The target is a T9SS type A sorting domain-containing protein from a Calditrichota bacterium.

Target sequence: MFATDAESFYILKFDSTATAIEADPQLPEAVVLQRNYPNPFNPSTTIEFSLPKHYDAELNIFDAQGRMVETLLADRLSAGTYQVEWNAARYASGVYFYQLRLRDSGAGAAPKIVETRKLLFLK

Starting minibinder: SNFLEDPENFKKLRELARQFAQSTDPKEKREIIRRMAELPGFLSPEELKAVEEYFRKKEEKAKQ

Computed backbone of the complex, before any changes:
Amino acid sequence: MFATDAESFYILKFDSTATAIEADPQLPEAVVLQRNYPNPFNPSTTIEFSLPKHYDAELNIFDAQGRMVETLLADRLSAGTYQVEWNAARYASGVYFYQLRLRDSGAGAAPKIVETRKLLFLK
Amino acid sequence: SNFLEDPENFKKLRELARQFAQSTDPKEKREIIRRMAELPGFLSPEELKAVEEYFRKKEEKAKQ
Repeated sequence: MFATDAESFYILKFDSTATAIEADPQLPEAVVLQRNYPNPFNPSTTIEFSLPKHYDAELNIFDAQGRMVETLLADRLSAGTYQVEWNAARYASGVYFYQLRLRDSGAGAAPKIVETRKLLFLK
Repeated sequence: SNFLEDPENFKKLRELARQFAQSTDPKEKREIIRRMAELPGFLSPEELKAVEEYFRKKEEKAKQ
């Protein structure tokens, strides 16, 4: 199936397509969950991630015991780069984790992409 | 993210993070950070420097 207008045509001609390299330097080519900045932080930090296509996205914060303490984002997102701020002022100093969970939109059994990184909150 | 993909690293990190969160002793907290820094790939050199400076500044303020 050729789900996209130009891209499916390139896929059929895959061995010869150099244009895929130059398709769009502005759009992400892969899922990337960046290290938060600043880190360590007090009380706020920015979490940046990028998506190469549509996903149902969830960005959650967990404490050191693995308990979810906050959901920062839960939405259907298009391809692009996103920044989400976390203000941790009401929590204790410590190590936390942020986790990006992605599911393909419209595909109920689609593989889940899960990426996790640490946060150092030092009040 | 490669660090957290190893279950043994994840287990070690969670235990150290628990100890850090429960500690009230600045010297103990610094030791726990040192142990985290020894875990391959957990702290970047920049992060380690920032944490050491944080604890250095806290000690200086406690003396004032």

Every structure and binding outcome described here comes from computation, not from experiment.

What happens when L13V and R14P are made together in the binder's first helix?

Prediction: Computed affinity falls far below that of the starting design, which stays the baseline. Originally, Leu13 rests against target Phe97 and Arg14 hydrogen-bonds to the backbone of target Gln65. The variant cannot be placed reliably. Proline may disrupt the helix, though the smaller valine could also contribute.

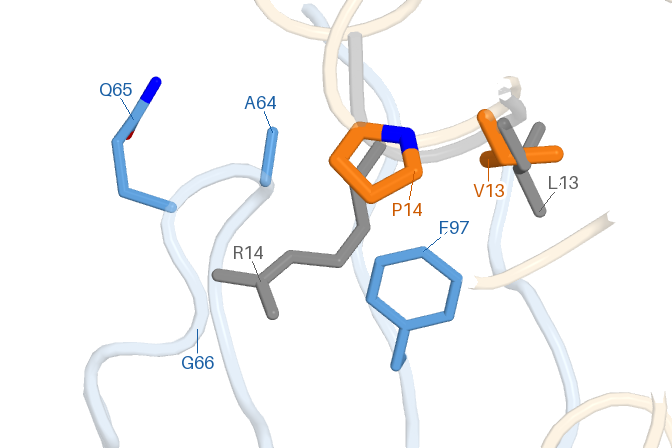
L13V and R14P overlaid on the earlier pose near target Gln65 and Phe97, with old side chains gray, new ones orange and target residues blue. The close-ups each come from a single predicted structure, whose polar contacts are dashed; the discussion ignores those that don't recur across predictions.

How does the binder fare with R14Q and the loop mutation L43M?

Prediction: It outperforms the start in silico and becomes the baseline. Gln14 hydrogen-bonds to the backbone of target Ala64, while its own backbone bonds to target Gln65. Residue 43 only grazes the target, before and after. Elsewhere, binder Phe3 gains contact with target Phe97 and Lys118, and binder Phe20 with target Ser93. Glutamine may seat the helix better, but the mutations are not tested separately.

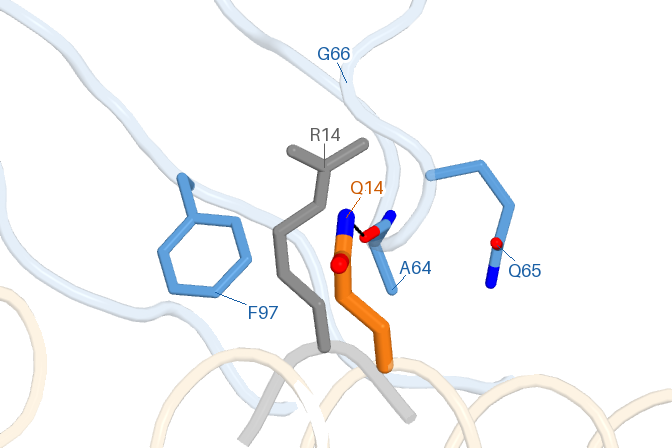
R14Q beside target Ala64, Gln65, Gly66 and Phe97.

What follows from combining L13F with E47D in the third helix?

Prediction: The pair is expected to destabilize the complex and is dropped. Phe13 reaches target Ala64 and Val95 as well as Phe97. Asp47 keeps glutamate's links to target Asn39 and Lys118 and adds a salt bridge to Arg35. However, binder Phe3 loses its packing, so local gains may come at a cost elsewhere.

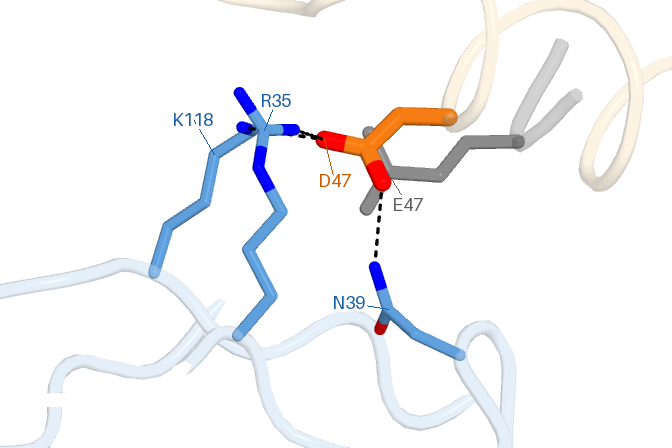
E47D with target Arg35, Asn39 and Lys118.

What if the step is F3H, in the binder's opening loop, plus E47R?

Prediction: Modelled affinity falls sharply, and the baseline stands. No dependable binding arrangement emerges. Arginine puts a positive charge where Glu47 pairs with the positive target Lys118, and histidine offers target Phe97 a more polar ring than Phe3 does. Either could be harmful.

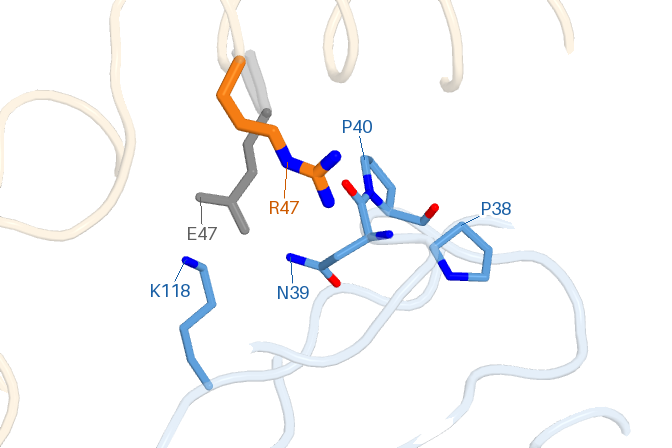
E47R overlaid on the earlier pose, near target Asn39, Pro40 and Lys118.

What does R18N do on its own in the first helix?

Prediction: The variant is predicted to bind more weakly and is set aside. Arg18 hardly reaches target Gln65, whereas Asn18 hydrogen-bonds to it. Binder Leu4 also picks up target Arg117, but binder Phe3 leaves target Phe97 and Lys118. The new bond may be worth less than that aromatic packing.

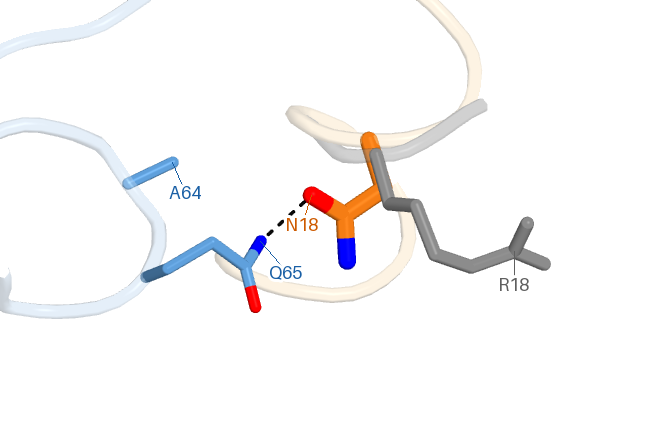
R18N next to target Ala64 and Gln65.

How does the same helix respond to Q14R with A17S?

Prediction: This step underperforms in silico and is not kept. Arg14 leans on target Gln65 without the hydrogen bonds of Gln14. Ser17, like alanine, only brushes target Ala64 and Val95, and now Gln65 too. Binder Phe3 loses target Phe97, and binder Ala50 loses target Pro40. The missing bonds or a hydroxyl near nonpolar surface could each play a part.

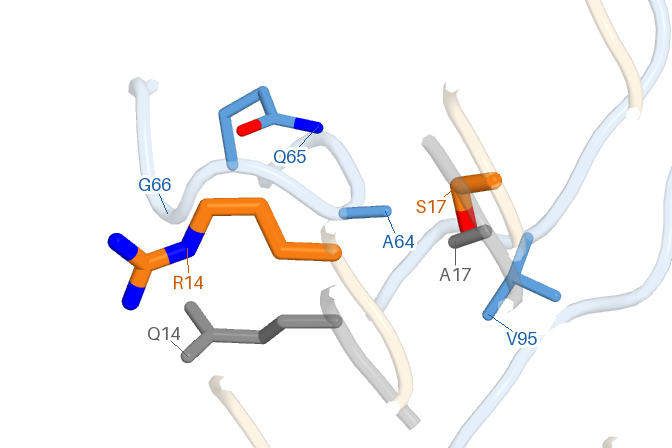
Q14R and A17S with target Ala64, Gln65 and Val95.

What comes of I33L in the second helix together with F42Y in the following loop?

Prediction: Predicted affinity falls, leaving the baseline in place. Leu33 keeps isoleucine's contact with target Leu120 and adds Leu122. Tyr42 preserves the packing and backbone hydrogen bond with target Lys118 but loses Val95, whose nonpolar side chain may suit phenylalanine better. Binder Phe3 also disengages, so the cause remains open.

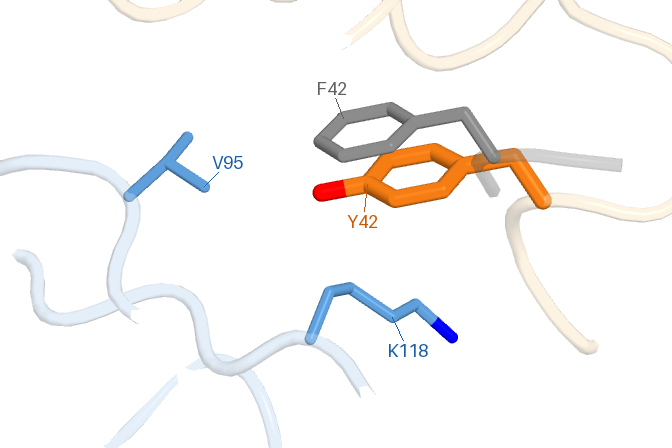
F42Y beside target Val95 and Lys118.

What is the effect of L13F alone?

Prediction: Computed affinity is about unchanged, and Leu13 is retained. The ring adds target Ala64 and Val95 to the Phe97 contact, but binder Met36 loses target Val95 and binder Phe3 loses target Lys118. Packing seems merely redistributed. This suggests that E47D, alone or in combination, causes the loss in the earlier pairing.

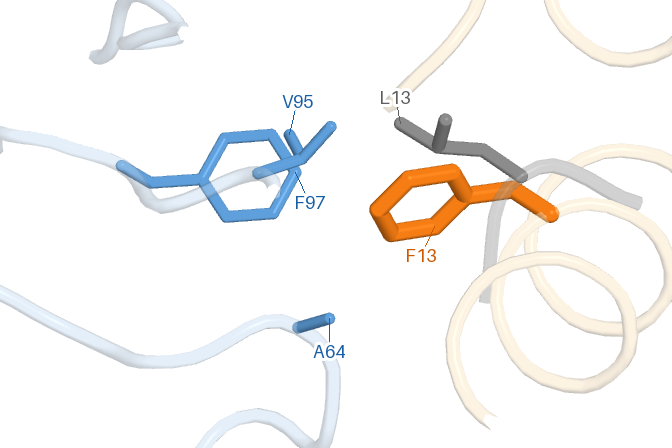
L13F among target Ala64, Val95 and Phe97.

Where does the single mutation F3Q lead?

Prediction: It is predicted to destabilize the complex and is discarded. Phe3 lies against target Phe97 and Lys118, while Gln3 finds no lasting partner. New packing of binder Leu4 on target Arg117 and binder Glu47 on target Asn39 apparently fails to compensate. Because the mutation stands alone, it is good evidence that a ring is useful here.

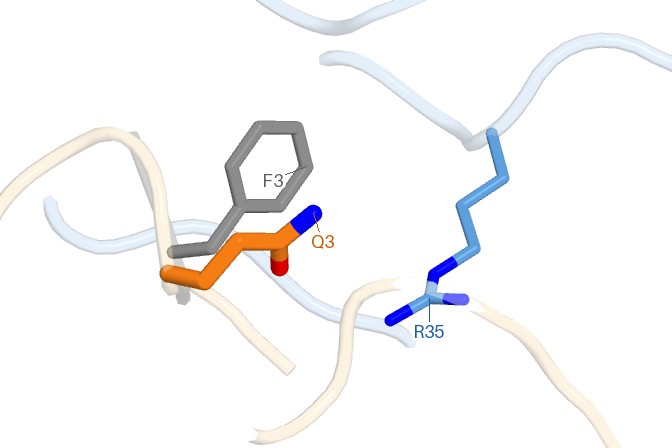
F3Q near target Arg35, with the old binder overlaid on the new pose.

And if L13F is joined by F20Y, farther along the first helix?

Prediction: The design underperforms by a wide margin in silico and is dropped. In the baseline, Phe20 fits against target Ser93, Gly94 and Leu122; the variant has no trustworthy placement. Since L13F alone is neutral, suspicion falls on F20Y or the combination. There may be no room for a hydroxyl so close to the target's backbone.

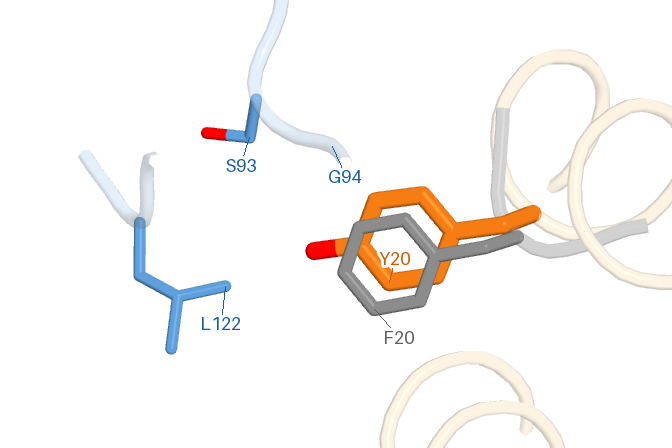
F20Y with target Ser93, Gly94 and Leu122.

How do L4I and Q14R compare with the baseline?

Prediction: The binder is expected to bind more weakly, so neither is kept. Ile4 holds leucine's contacts with target Phe97 and Thr116 and adds Arg117. Arg14 hydrogen-bonds to the backbone of target Ala64 and Gln65, yet binder Phe3 again loses its packing. Both steps that restore Arg14 separate Phe3 from target Phe97, hinting that glutamine better supports that contact.

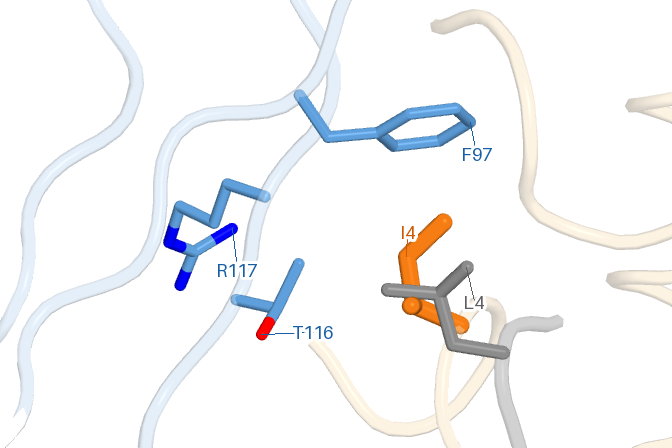
L4I beside target Phe97, Thr116 and Arg117.

What about F10T in the first helix with K58L in the third?

Prediction: Modelled affinity falls steeply, and the baseline is retained. There, Phe10 touches target Phe97, while Lys58 only skims target Lys123. The variant's position is too uncertain for contacts to be read. Removing a large ring beside target Phe97 is a plausible cause, although K58L cannot be excluded.

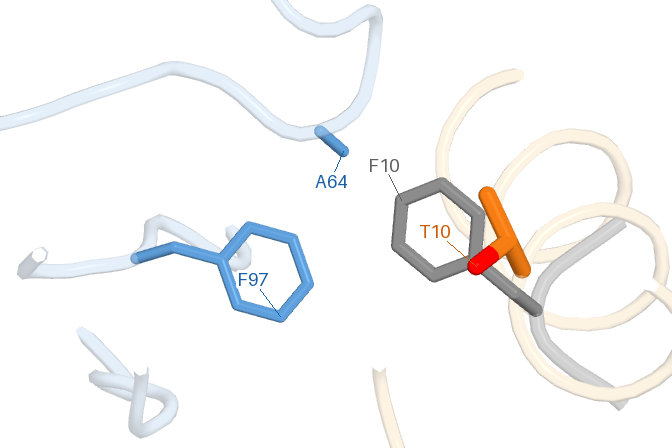
F10T overlaid on the earlier pose, near target Ala64 and Phe97.

What does F3Y do by itself?

Prediction: It is predicted to stabilize the complex and enters the baseline. Tyr3 stays against target Phe97 but no longer packs against Lys118. Taken with the glutamine result, this suggests that contact between the aromatic rings is what matters. The contacts do not explain why the added hydroxyl helps.

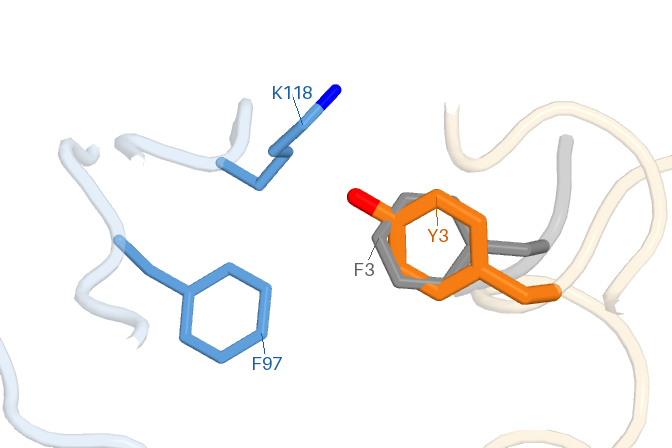
F3Y with target Phe97 and Lys118.

How does the first helix take A17I and R18P?

Prediction: The variant is predicted to bind far more weakly and is abandoned. It settles into no reliable pose. In the current baseline, Ala17 lies at the edge of target Ala64 and Val95, and Arg18 hydrogen-bonds to target Gln65. Isoleucine may crowd that space, while proline cannot make the bond and may kink the helix.

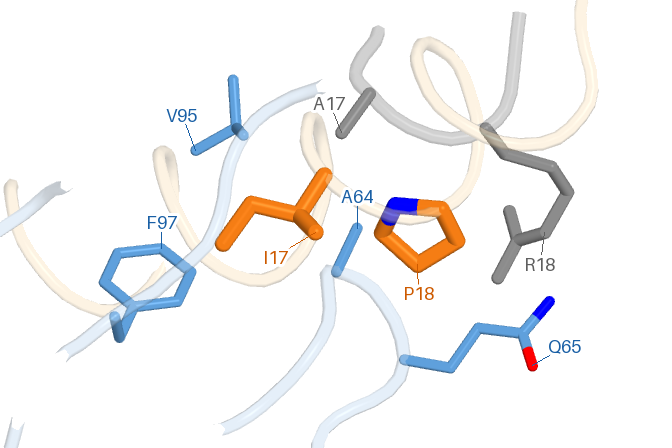
A17I and R18P near target Ala64, Gln65 and Val95.

What results from F10Q together with F42N?

Prediction: The pair greatly underperforms in silico, so both phenylalanines stay. Phe10 normally meets target Phe97, and Phe42 covers target Val95 and Lys118. The variant yields no credible bound structure. Polar amides are probably poor substitutes for rings on this largely nonpolar surface, though each mutation's share is unknown.

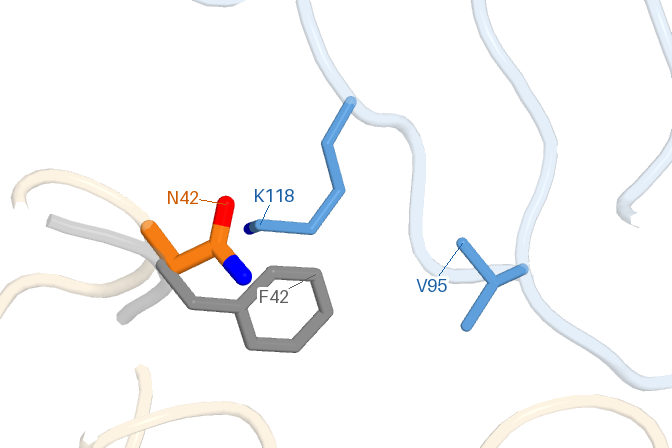
F42N beside target Val95 and Lys118.

What happens with L4M and L13M?

Prediction: The design is predicted to bind more tightly and becomes the baseline. Met4 touches target Phe97 and Thr116, and Met13 touches Phe97, just as the leucines do. Binder Phe10 loses target Phe97, and binder Val51 loses target Pro40. The contacts alone do not account for the gain; flexible, unbranched methionine may fit the ring more closely at one or both positions.

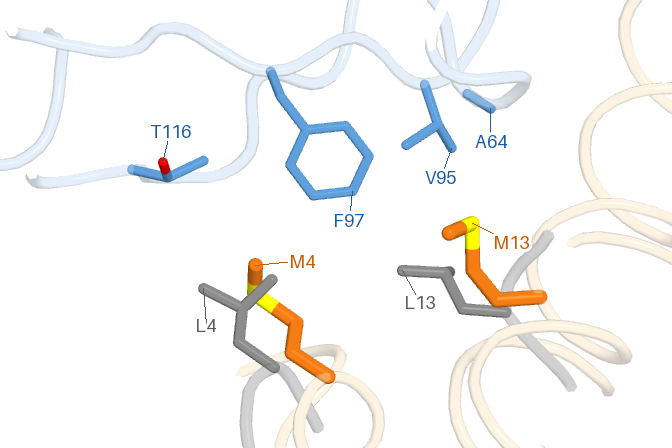
L4M and L13M with target Val95, Phe97 and Thr116.

What do Q14L and F20V do to this baseline?

Prediction: They are expected to destabilize the complex severely and are not adopted. Leu14 loses glutamine's hydrogen bonds and scarcely reaches target Ala64. Val20 keeps target Gly94 but gives up Ser93 and Leu122. Contacts along the binder's third helix shift, with Phe55 meeting target Leu122, but this apparently cannot offset the lost bonding and coverage.

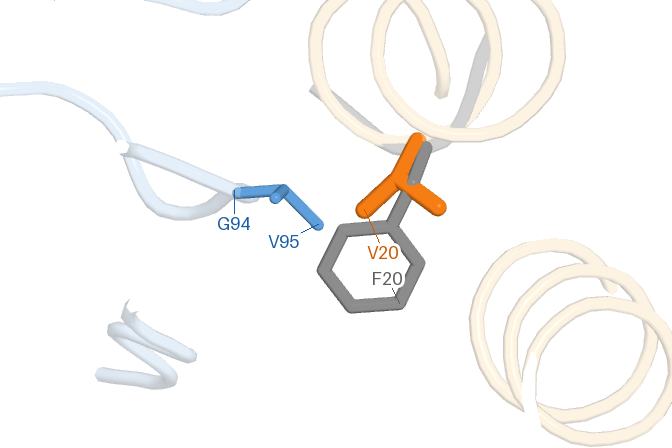
F20V near target Gly94 and Val95, with the old binder overlaid on the new pose.

How does the loop mutation S44D fare alongside Y54I in the third helix?

Prediction: Computed affinity holds about level, and the baseline stays. Unlike Ser44, which has no steady partner, Asp44 forms a salt bridge with target Arg35. Ile54 trades tyrosine's packing on target Leu122 and Lys123, and its bond to the Lys123 backbone, for Pro40. Binder Val51 gains target Pro40 and Leu122. Gains and losses may cancel.

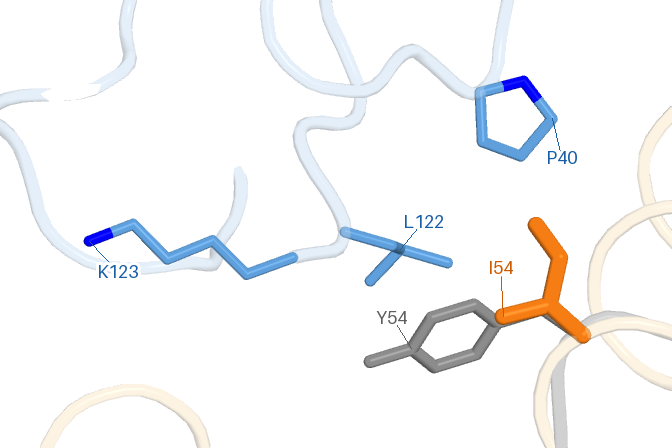
Y54I with target Pro40, Leu122 and Lys123.

The best design carries F3Y, L4M, L13M, R14Q and L43M. It far outperforms the start in silico, and its interface is modelled with confidence.

Final sequence: SNYMEDPENFKKMQELARQFAQSTDPKEKREIIRRMAELPGFMSPEELKAVEEYFRKKEEKAKQ

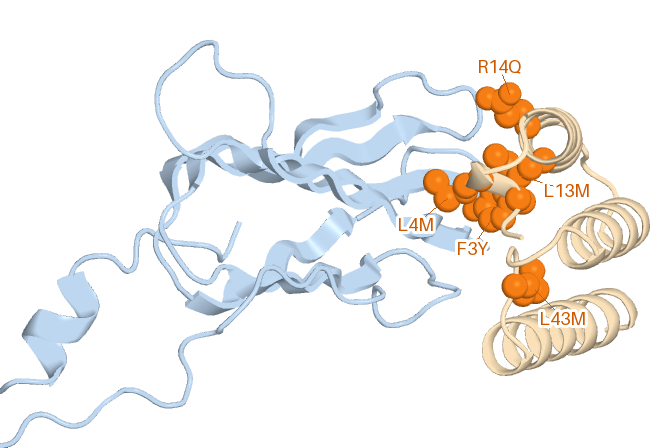
The final complex, with the target pale blue, the binder pale orange and side chains that differ from the start as orange spheres.

The predictions favor a binder that surrounds target Phe97 with an aromatic ring at position 3, preferably tyrosine, and flexible nonpolar side chains at 4 and 13. They favor Gln14 for hydrogen bonds to target Ala64 and Gln65, a small Ala17 against target Val95, and Phe20 across target Ser93, Gly94 and Leu122. Binder Ile33, Met36 and Phe42 extend the nonpolar cover over target Leu120, Val95 and Lys118, while binder Glu47 pairs with target Asn39 and Lys118. Binder Tyr54 and Lys58 bond to the backbone of target Lys123, though Tyr54 appears replaceable when Asp44 is present.

The predictions disfavor prolines in the first helix, small polar replacements for the binder's rings at 3, 10 and 42, tyrosine or valine at 20, and arginine or aspartate at 47. Most of these warnings rest on paired mutations and remain inferences. An added contact is also no guarantee of higher predicted affinity, especially when the binder's ring at position 3 leaves target Phe97.